# Mutating a nanobody against Campylobacter ATP synthase subunit delta

The starting design is a 125-residue nanobody that rests all three CDR loops against a mostly helical patch of the F0F1 ATP synthase delta subunit from Campylobacter. Every structure and binding effect here is computed, and none is measured in an experiment.

Target sequence: MENIIARRYAKAIASRADINDFYQNLCILNSAFVLPKFKNIIESNEIKKERKMEFLDSFFDIKNSSFQNFLRLLIENSRLECIPQIVKELERQKDIKKKRF

Starting nanobody: QVQLVESGGGLVQAGGSLRLSCAASGRTSSLQTMGWFRQAPGKEREFVAAILLRLDTLYYADSVKGRFTISRDNAKNTVYLQMNSLKPEDTAVYYCAAGRRFSLNVEDPEDYDYWGQGTQVTVSS

Computed backbone of the complex, before any changes:
């Protein structure tokens, strides 16, 4: 289930001109998933969507409005926990392009 | 950008305590990590303690665990180092450091973008 959902999100952003910025930002957030406090905030049903957005946005100095909109989409659909798998799918898609005949 | 100013250093007898402060000013909203390093004469700069500002996750060098406590004042962009049970080998210049990029590699000085001027801590026997 998560792989299919994550592939859909990864495909939606893979052709963007700013995909490198999306990937780097997702990697920053992905690195924080090892921290229990981070996971607790991301997975909480008691934390309002606006607060989750403010929390995630605080990890970035230079704001990218398109990336912010992507985060809002994940929050609205309750898919923040997919971020680690979205990163894996972006990396997998890069490897598939290299292997195409 | 960001300026860091340390205060609270001084001379103290072994077994005593000191509290260091590091005030950050400028574009402090971008900071992800703040930490303390120290450098004794003739030695390389070494990691002491750090805090991940978004989550208040704390890190300590083994040599100071149980004696030093890092904390912060959320309202003032100030980080503190409470140093208890001080030993002569704690004598050093203590530097505050801050990083703009989130990283779990808190012991590496290269992950920090801003540094204070340092404050001398001298522990007499």
């Amino acid at each position: 289930m998560e792989n299919i959902i994550a592939r859909r999100y990864a495909k939606a952003i893979a052709s963007r001109a700013d995909i490198n910025d999306f990937y780097q930002n997702l990697c920053i957030l992905n690195s924080a998933f090892v921290l229990p406090k981070f996971k607790n905030i991301i997975e909480s049903n008691e934390i309002k969507k606006e607060r989750k957005m403010e929390f995630l946005d605080s990890f970035f100095d230079i704001k990218n409005s398109s990336f912010q909109n992507f985060l809002r989409l994940l929050i609205e659909n309750s898919r923040l926990e997919c971020i680690p798998q979205i990163v894996k799918e972006l990396e997998r898609q890069k490897d598939i392009k290299k292997k195409r005949f | 950008q960001v300026q860091l100013v340390e205060s609270g250093g001084g001379l103290v007898q072994a077994g005593g305590s000191l509290r260091l402060s590091c005030a950050a000013s400028g574009r402090t909203s971008s900071l992800q990590t703040m930490g303390w390093f120290r450098q004794a004469p003739g030695k390389e700069r070494e990691f002491v303690a750090a805090i991940l500002l978004r989550l208040d996750t704390l890190y300590y060098a083994d040599s100071v665990k149980g004696r030093f406590t890092i904390s912060r004042d959320n309202a003032k962009n100030t980080v503190y180092l409470q140093m208890n049970s001080l030993k002569p080998e704690d004598t050093a210049v203590y530097y505050c450091a801050a990083g703009r990029r989130f990283s779990l590699n808190v012991e590496d000085p290269e992950d920090y973008d801003y540094w204070g001027q340092g404050t001398q801590v001298t522990v007499s026997s």

Numbering runs sequentially along each chain, with no antibody scheme. In CDR1, R27 and S30 meet target D61. Binder Q32 and CDR2's R54 hydrogen-bond to the backbone of target S58 and lie against F59. Binder L55, together with F102 and L104 of CDR3, covers a largely nonpolar target surface that includes I28, A32, L35, F38, F55 and F59.

Each round mutates the parent, meaning the best design so far.

## Round 1: R100K and L104F

In CDR3, R100 grazes target D61 and L104 rests on target L35. The variant scores far below the parent and has no reliable pose. Lysine preserves the charge, so the bulkier ring is a plausible culprit, though the two effects cannot be separated.

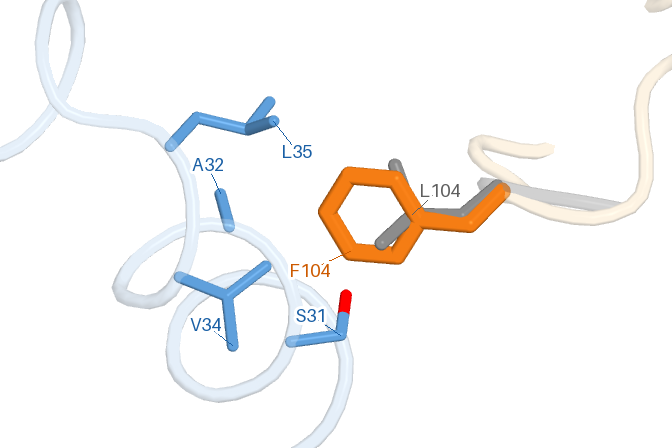
L104F overlaid on the parent's pose near target S31, A32, V34 and L35, with the old side chain gray, the new one orange and target residues blue. The close-ups each come from a single predicted structure, whose polar contacts are dashed; the description keeps to bonds found in a majority of the models.

## Round 2: R27M and L52P

R27 forms a salt bridge with target D61, while L52 in CDR2 brushes target L35. This pair comes out far behind in the prediction. No dependable pose emerges, but methionine cannot keep the salt bridge, and proline may distort CDR2.

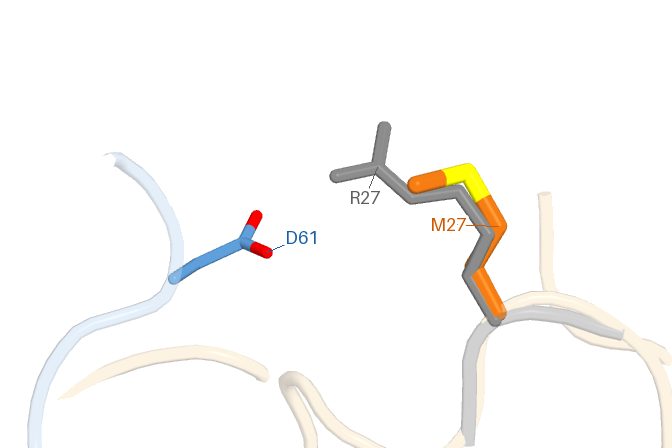
R27M placed on the parent's pose beside target D61.

## Round 3: L55R and F102M

L55 nestles among target L35, K37, F38 and F55, with a backbone hydrogen bond to K37. F102 covers target I28, A32 and F59. The mutations are expected to reduce affinity sharply, and the binder's placement becomes uncertain. Arginine would bring positive charge into a greasy site beside target K37, while methionine gives up a flat aromatic face.

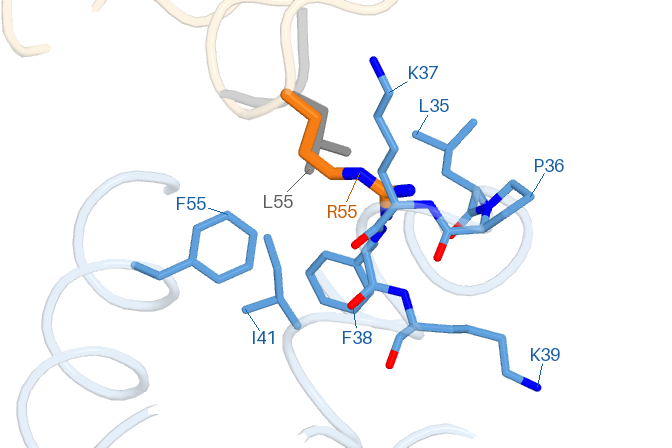
L55R overlaid on the parent's pose among target L35, K37, F38 and F55.

## Round 4: R27N and L55I

These replace the arginine paired with target D61 and the leucine against target F38 and F55. The design falls far below the parent, without a trustworthy pose. Losing the charge pair could be responsible, as could isoleucine's different shape.

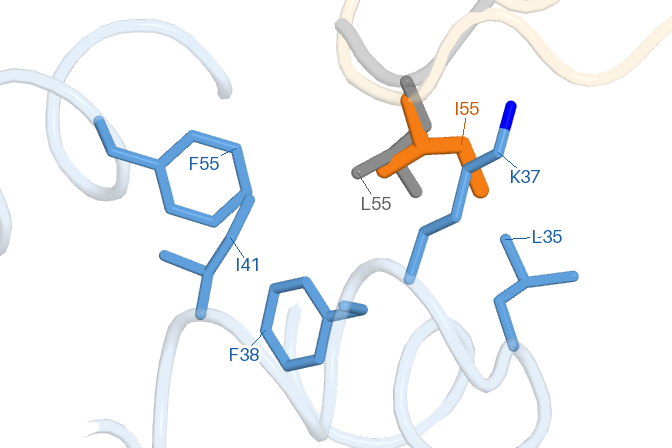
L55I set on the parent's pose near target L35, K37, F38 and F55.

## Round 5: M34T and L58P

Neither M34 in CDR1 nor L58 in CDR2 touches the target consistently. The variant comes out ahead in the prediction and becomes the parent. T34 and P58 also make no lasting contact, so the interface does not explain the gain; an effect on loop shape is possible.

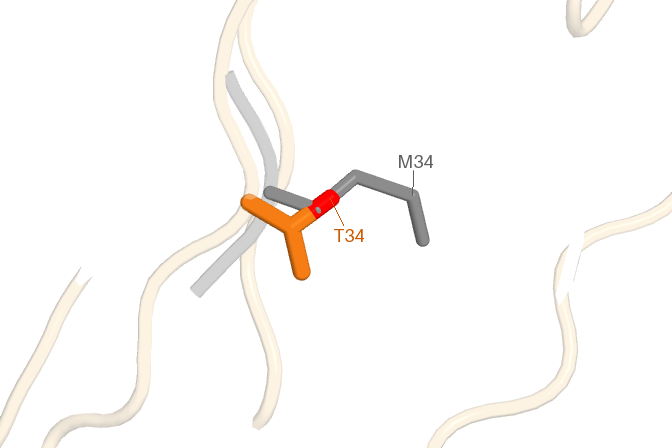
M34T, with no target residue close enough to draw.

## Round 6: R100L and L104Y

R100 skims target D61, and L104 leans on target L35. Predicted binding drops steeply, leaving no credible pose. Tyrosine may be too large for the leucine's place, although the charge removed at 100 confounds that reading.

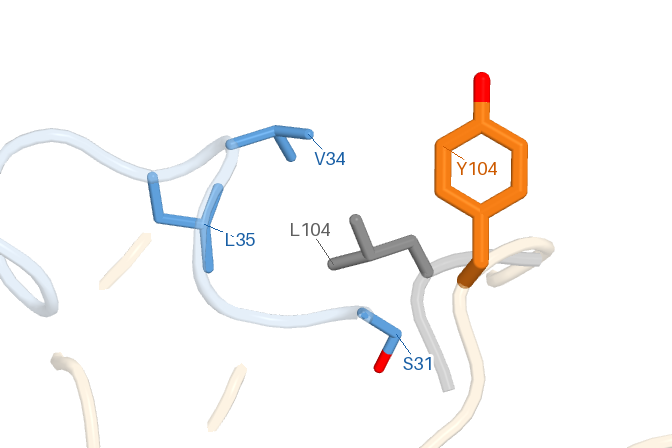
L104Y superimposed on the parent's pose by target S31, V34 and L35.

## Round 7: L55Y and F102M

L55 sits against target F38 and F55, and F102 against target I28, A32 and F59. The result scores far below the parent and cannot be placed with confidence. Tyrosine may crowd the first site, while flexible methionine may fill the second poorly.

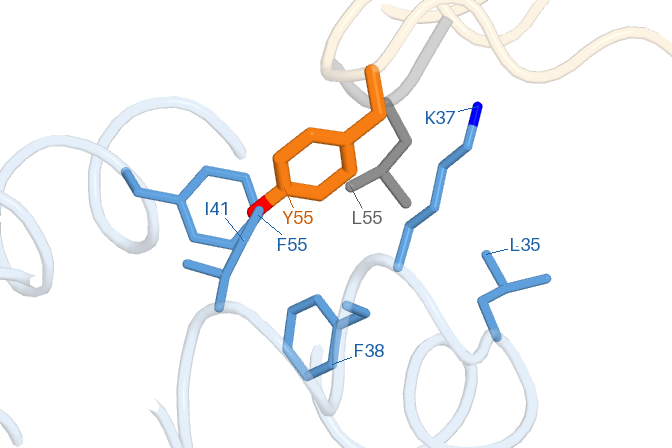
L55Y on the parent's pose, surrounded by target L35, K37, F38 and F55.

## Round 8: S30Y, Q32V, L55A and L104W

S30 touches target D61, Q32 hydrogen-bonds to the target S58 backbone, and L55 and L104 share target L35. Together the mutations are expected to reduce affinity greatly. The pose is unresolved, but valine has no side-chain hydrogen bond to offer, alanine removes nonpolar surface, and the two new aromatics may lack room.

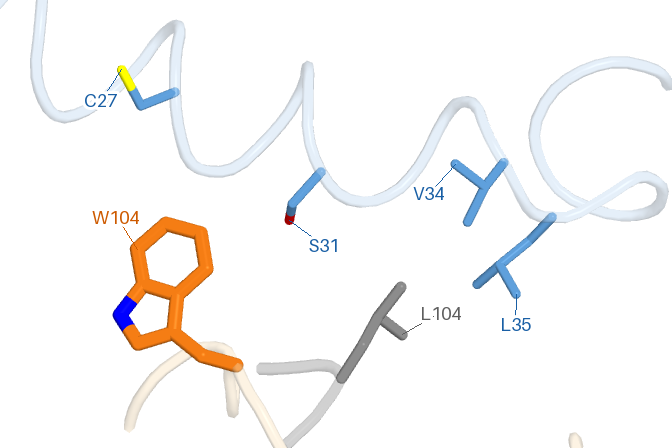
L104W overlaid on the parent's pose near target C27, S31, V34 and L35.

## Round 9: T57E and L104Y

T57 in CDR2 just reaches target K37, while L104 lies on target L35. The variant comes out far behind in the prediction. In the model, E57 rests against K37 and forms a salt bridge with it, and Y104 contacts target V34 in place of L35. Since the charge pair looks favorable, the displaced contact at 104 is the likelier cost.

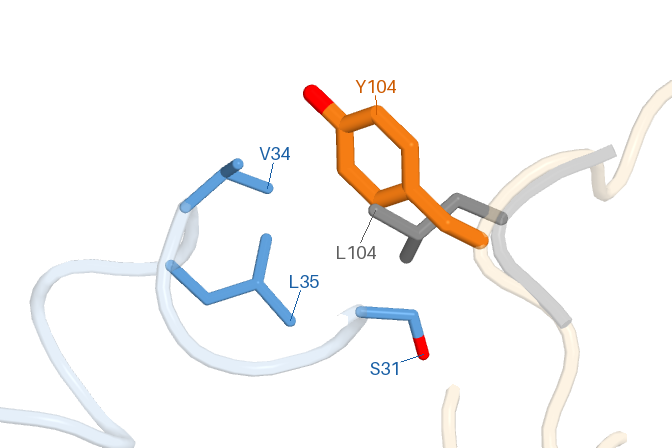
L104Y beside target S31, V34 and L35.

## Round 10: R27K, L52W, T57D and R100Y

In this parent R27 has no persistent contact, and L52, T57 and R100 only graze target L35, K37 and D61, respectively. The combination scores far lower. With no convincing pose, crowding by the two added aromatics is only a guess.

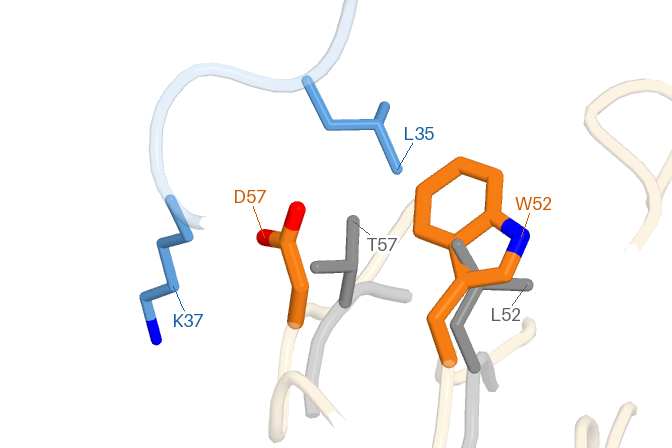
T57D and L52W with target L35 and K37.

## Round 11: T57E and P109E

T57 lightly touches target K37, and P109 in CDR3 has no regular target partner. This pair is expected to enhance affinity, and both mutations are carried forward. E57 forms a salt bridge with K37, while E109 makes no lasting contact. The bridge is the likeliest benefit, though P109E may contribute. Its appearance here also strengthens the suspicion that L104Y caused the loss in round 9.

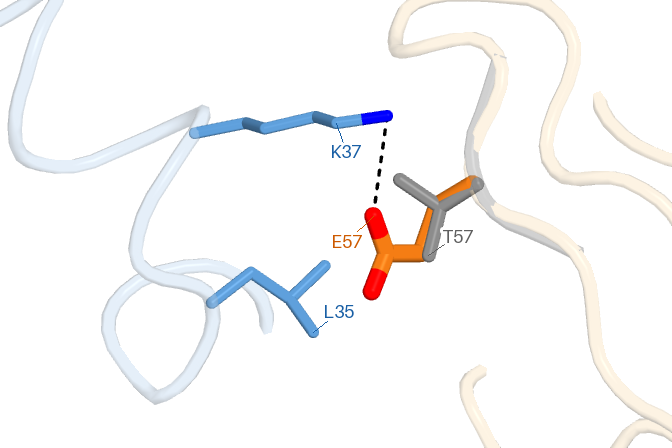
T57E near target L35 and K37.

## Round 12: D56K and L104F

D56 in CDR2 makes a backbone hydrogen bond with target K37, and L104 meets target L35. The design lands far behind the new parent, its pose uncertain. A lysine at 56 could repel K37, and an aromatic at 104 again accompanies a loss.

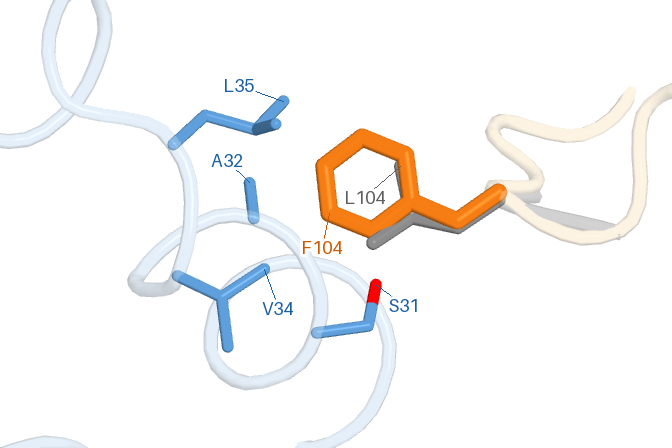
L104F placed on the parent's pose near target S31, A32, V34 and L35.

## Round 13: S30Q and F102V

S30 lies against target D61, while F102 spans target I28, A32 and F59. Computed affinity falls markedly, and no reliable pose remains. Valine is probably too short to span those three residues, and glutamine may fit poorly where serine sits.

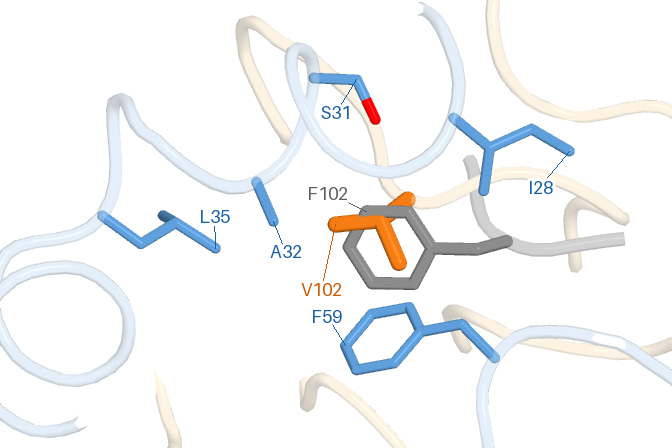
F102V with target I28, A32 and F59.

## Round 14: L55R and L104F

Both leucines touch target L35, and L55 also reaches target K37, F38 and F55. The variant scores far below the parent and finds no settled position. Each mutation has appeared in other losing combinations, consistent with these sites preferring modest aliphatic side chains.

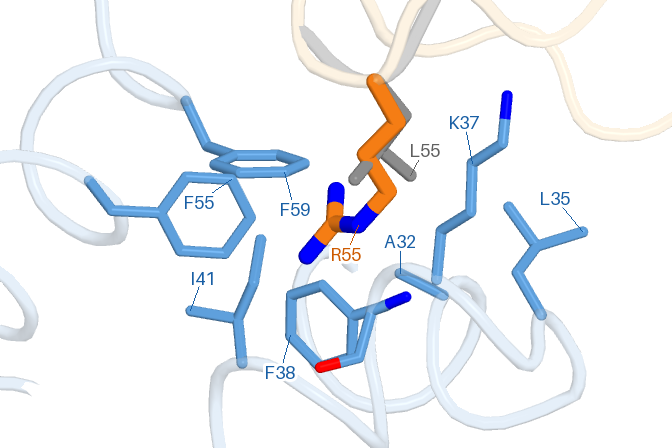
L55R superimposed on the parent's pose among target L35, K37, F38 and F55.

## Round 15: P58T, N105D, D108N and D113N

P58 and the three CDR3 residues have no sustained contact with the target. In the prediction this set comes out far behind. The replacements make no such contact either, leaving the loss unexplained. Removing the proline gained in round 5 might loosen CDR2.

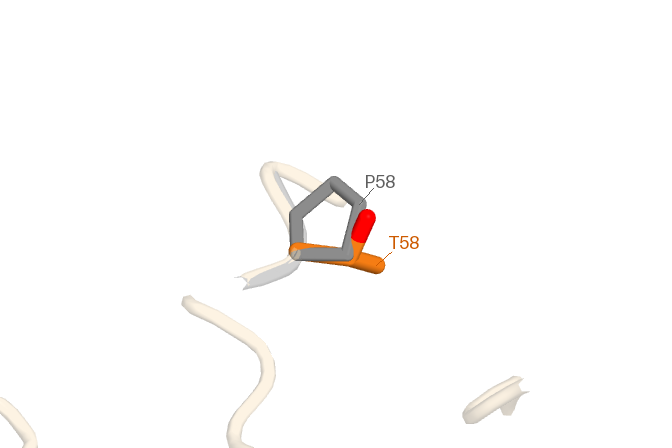
P58T, with no target residue within drawing range.

## Round 16: R101Q, N105G, E107G and D113N

All four positions lie in CDR3, and none engages the target steadily. The mutations are expected to reduce affinity substantially, with no dependable pose. Two new glycines may make the loop carrying F102 and L104 too flexible.

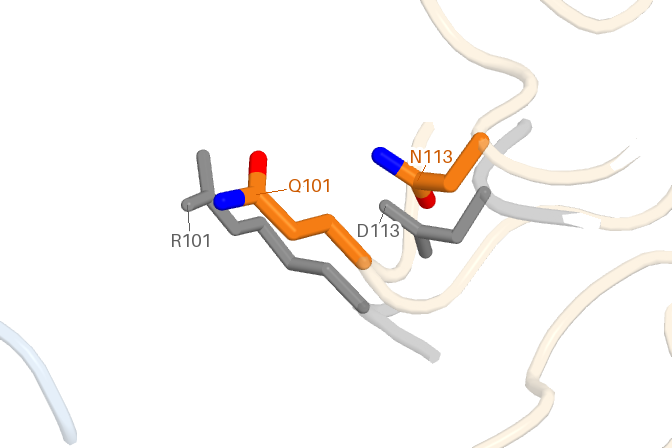
R101Q and D113N, with no target residue near enough to show.

## Round 17: G99M, R100L, E107A and D111L

These CDR3 residues, now including R100, have no stable target contacts in the parent. The variant scores above the parent and replaces it. The new side chains also lack stable contacts, so any benefit is presumably indirect, perhaps through the loop's own packing. R100L is tolerated in this setting, which points toward L104Y as the trouble in round 6.

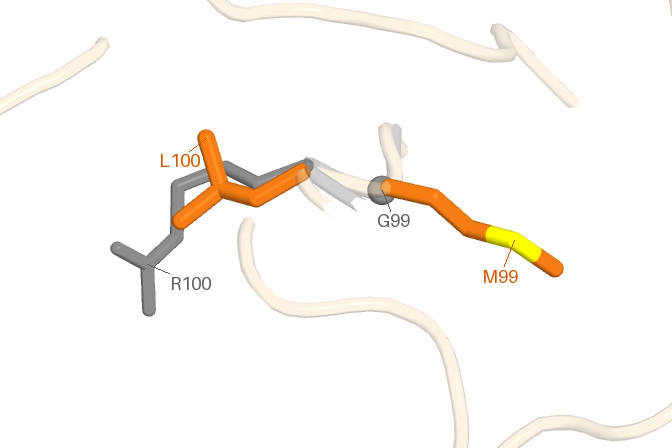
R100L and G99M, with no target residue close enough to appear.

## Round 18: R27F, S30K, R101Y and L104F

In this parent R27 forms a salt bridge with target D61, and S30 touches the same residue. R101 brushes target Q24, and L104 rests on target L35. The prediction puts the variant far behind, with no credible pose. The lost charge pair and the ring at 104 are both reasonable suspects.

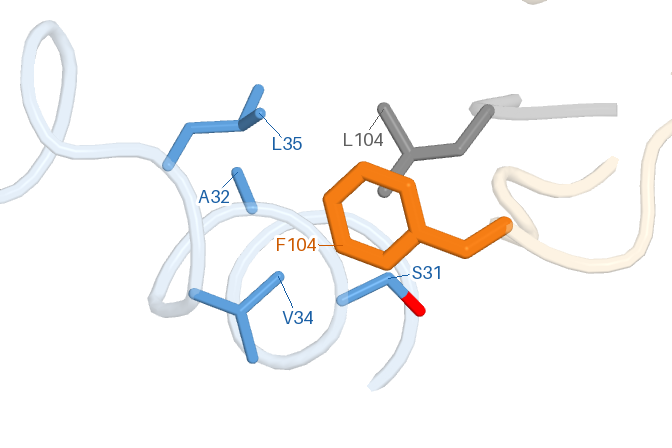
L104F alongside target S31, A32, V34 and L35.

## Round 19: L31I, L55V, D108N and D113N

L55 contacts target K37, F38 and F55, with a backbone hydrogen bond to K37. L31 in CDR1 and the two CDR3 aspartates have no consistent target partner. The set is expected to enhance affinity, and all four mutations are kept.

V55 stays against target F38 and F55 but gives up K37, and binder S30 gains a hydrogen bond to target D61. I31, N108 and N113 make no lasting contacts. A smaller aliphatic residue seems sufficient at 55, though no single mutation can take the credit. D108N and D113N also appear in round 15, making P58T or N105D the likelier cause of that loss.

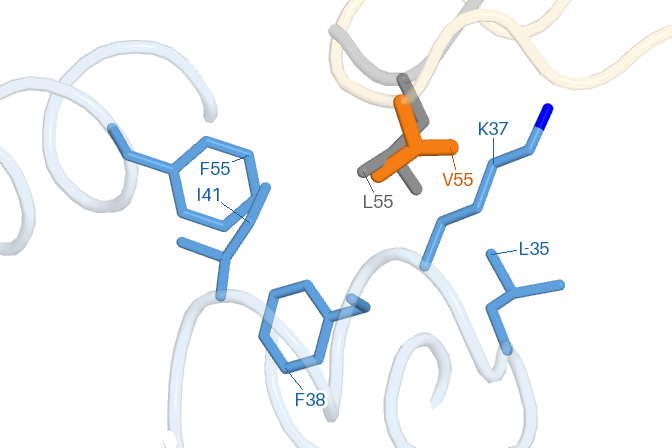
L55V near target L35, K37, F38 and F55.

## The final design

The best design is the one from round 19, carrying L31I, M34T, L55V, T57E, L58P, G99M, R100L, E107A, D108N, P109E, D111L and D113N. It scores far above the start, and its interface is predicted with confidence.

Final nanobody: QVQLVESGGGLVQAGGSLRLSCAASGRTSSIQTTGWFRQAPGKEREFVAAILLRVDEPYYADSVKGRFTISRDNAKNTVYLQMNSLKPEDTAVYYCAAMLRFSLNVANEELYNYWGQGTQVTVSS

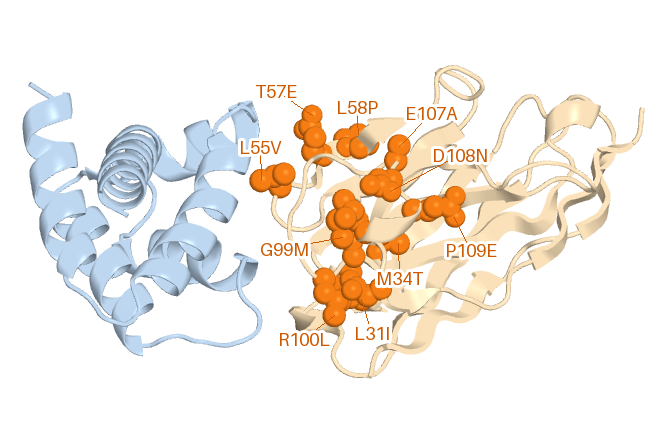
The final complex, with the target pale blue, the binder pale orange and side chains that differ from the start as orange spheres.

## What this target wants from a binder

The predictions favor a closely fitted nonpolar center: phenylalanine at binder position 102 over target I28, A32 and F59, leucine at 104 on target L35, and valine or leucine at 55 against target F38 and F55.

Around that center they favor complementary polar groups. Binder R27 and the small S30 engage target D61, while Q32 and R54 hydrogen-bond to the target backbone around S58 and lie against F59. Target K37 takes a salt bridge from binder E57 and a backbone hydrogen bond with D56.

The predictions disfavor every tested variant with an aromatic at 104, methionine or valine at 102, a replacement for R27 or S30, or arginine, tyrosine, alanine or even isoleucine at 55. All of these come with other mutations, so the repeated pattern at 104 is the firmest warning. Changes away from the contacts can move the outcome either way, and the favored designs combine such changes with a largely preserved nonpolar center.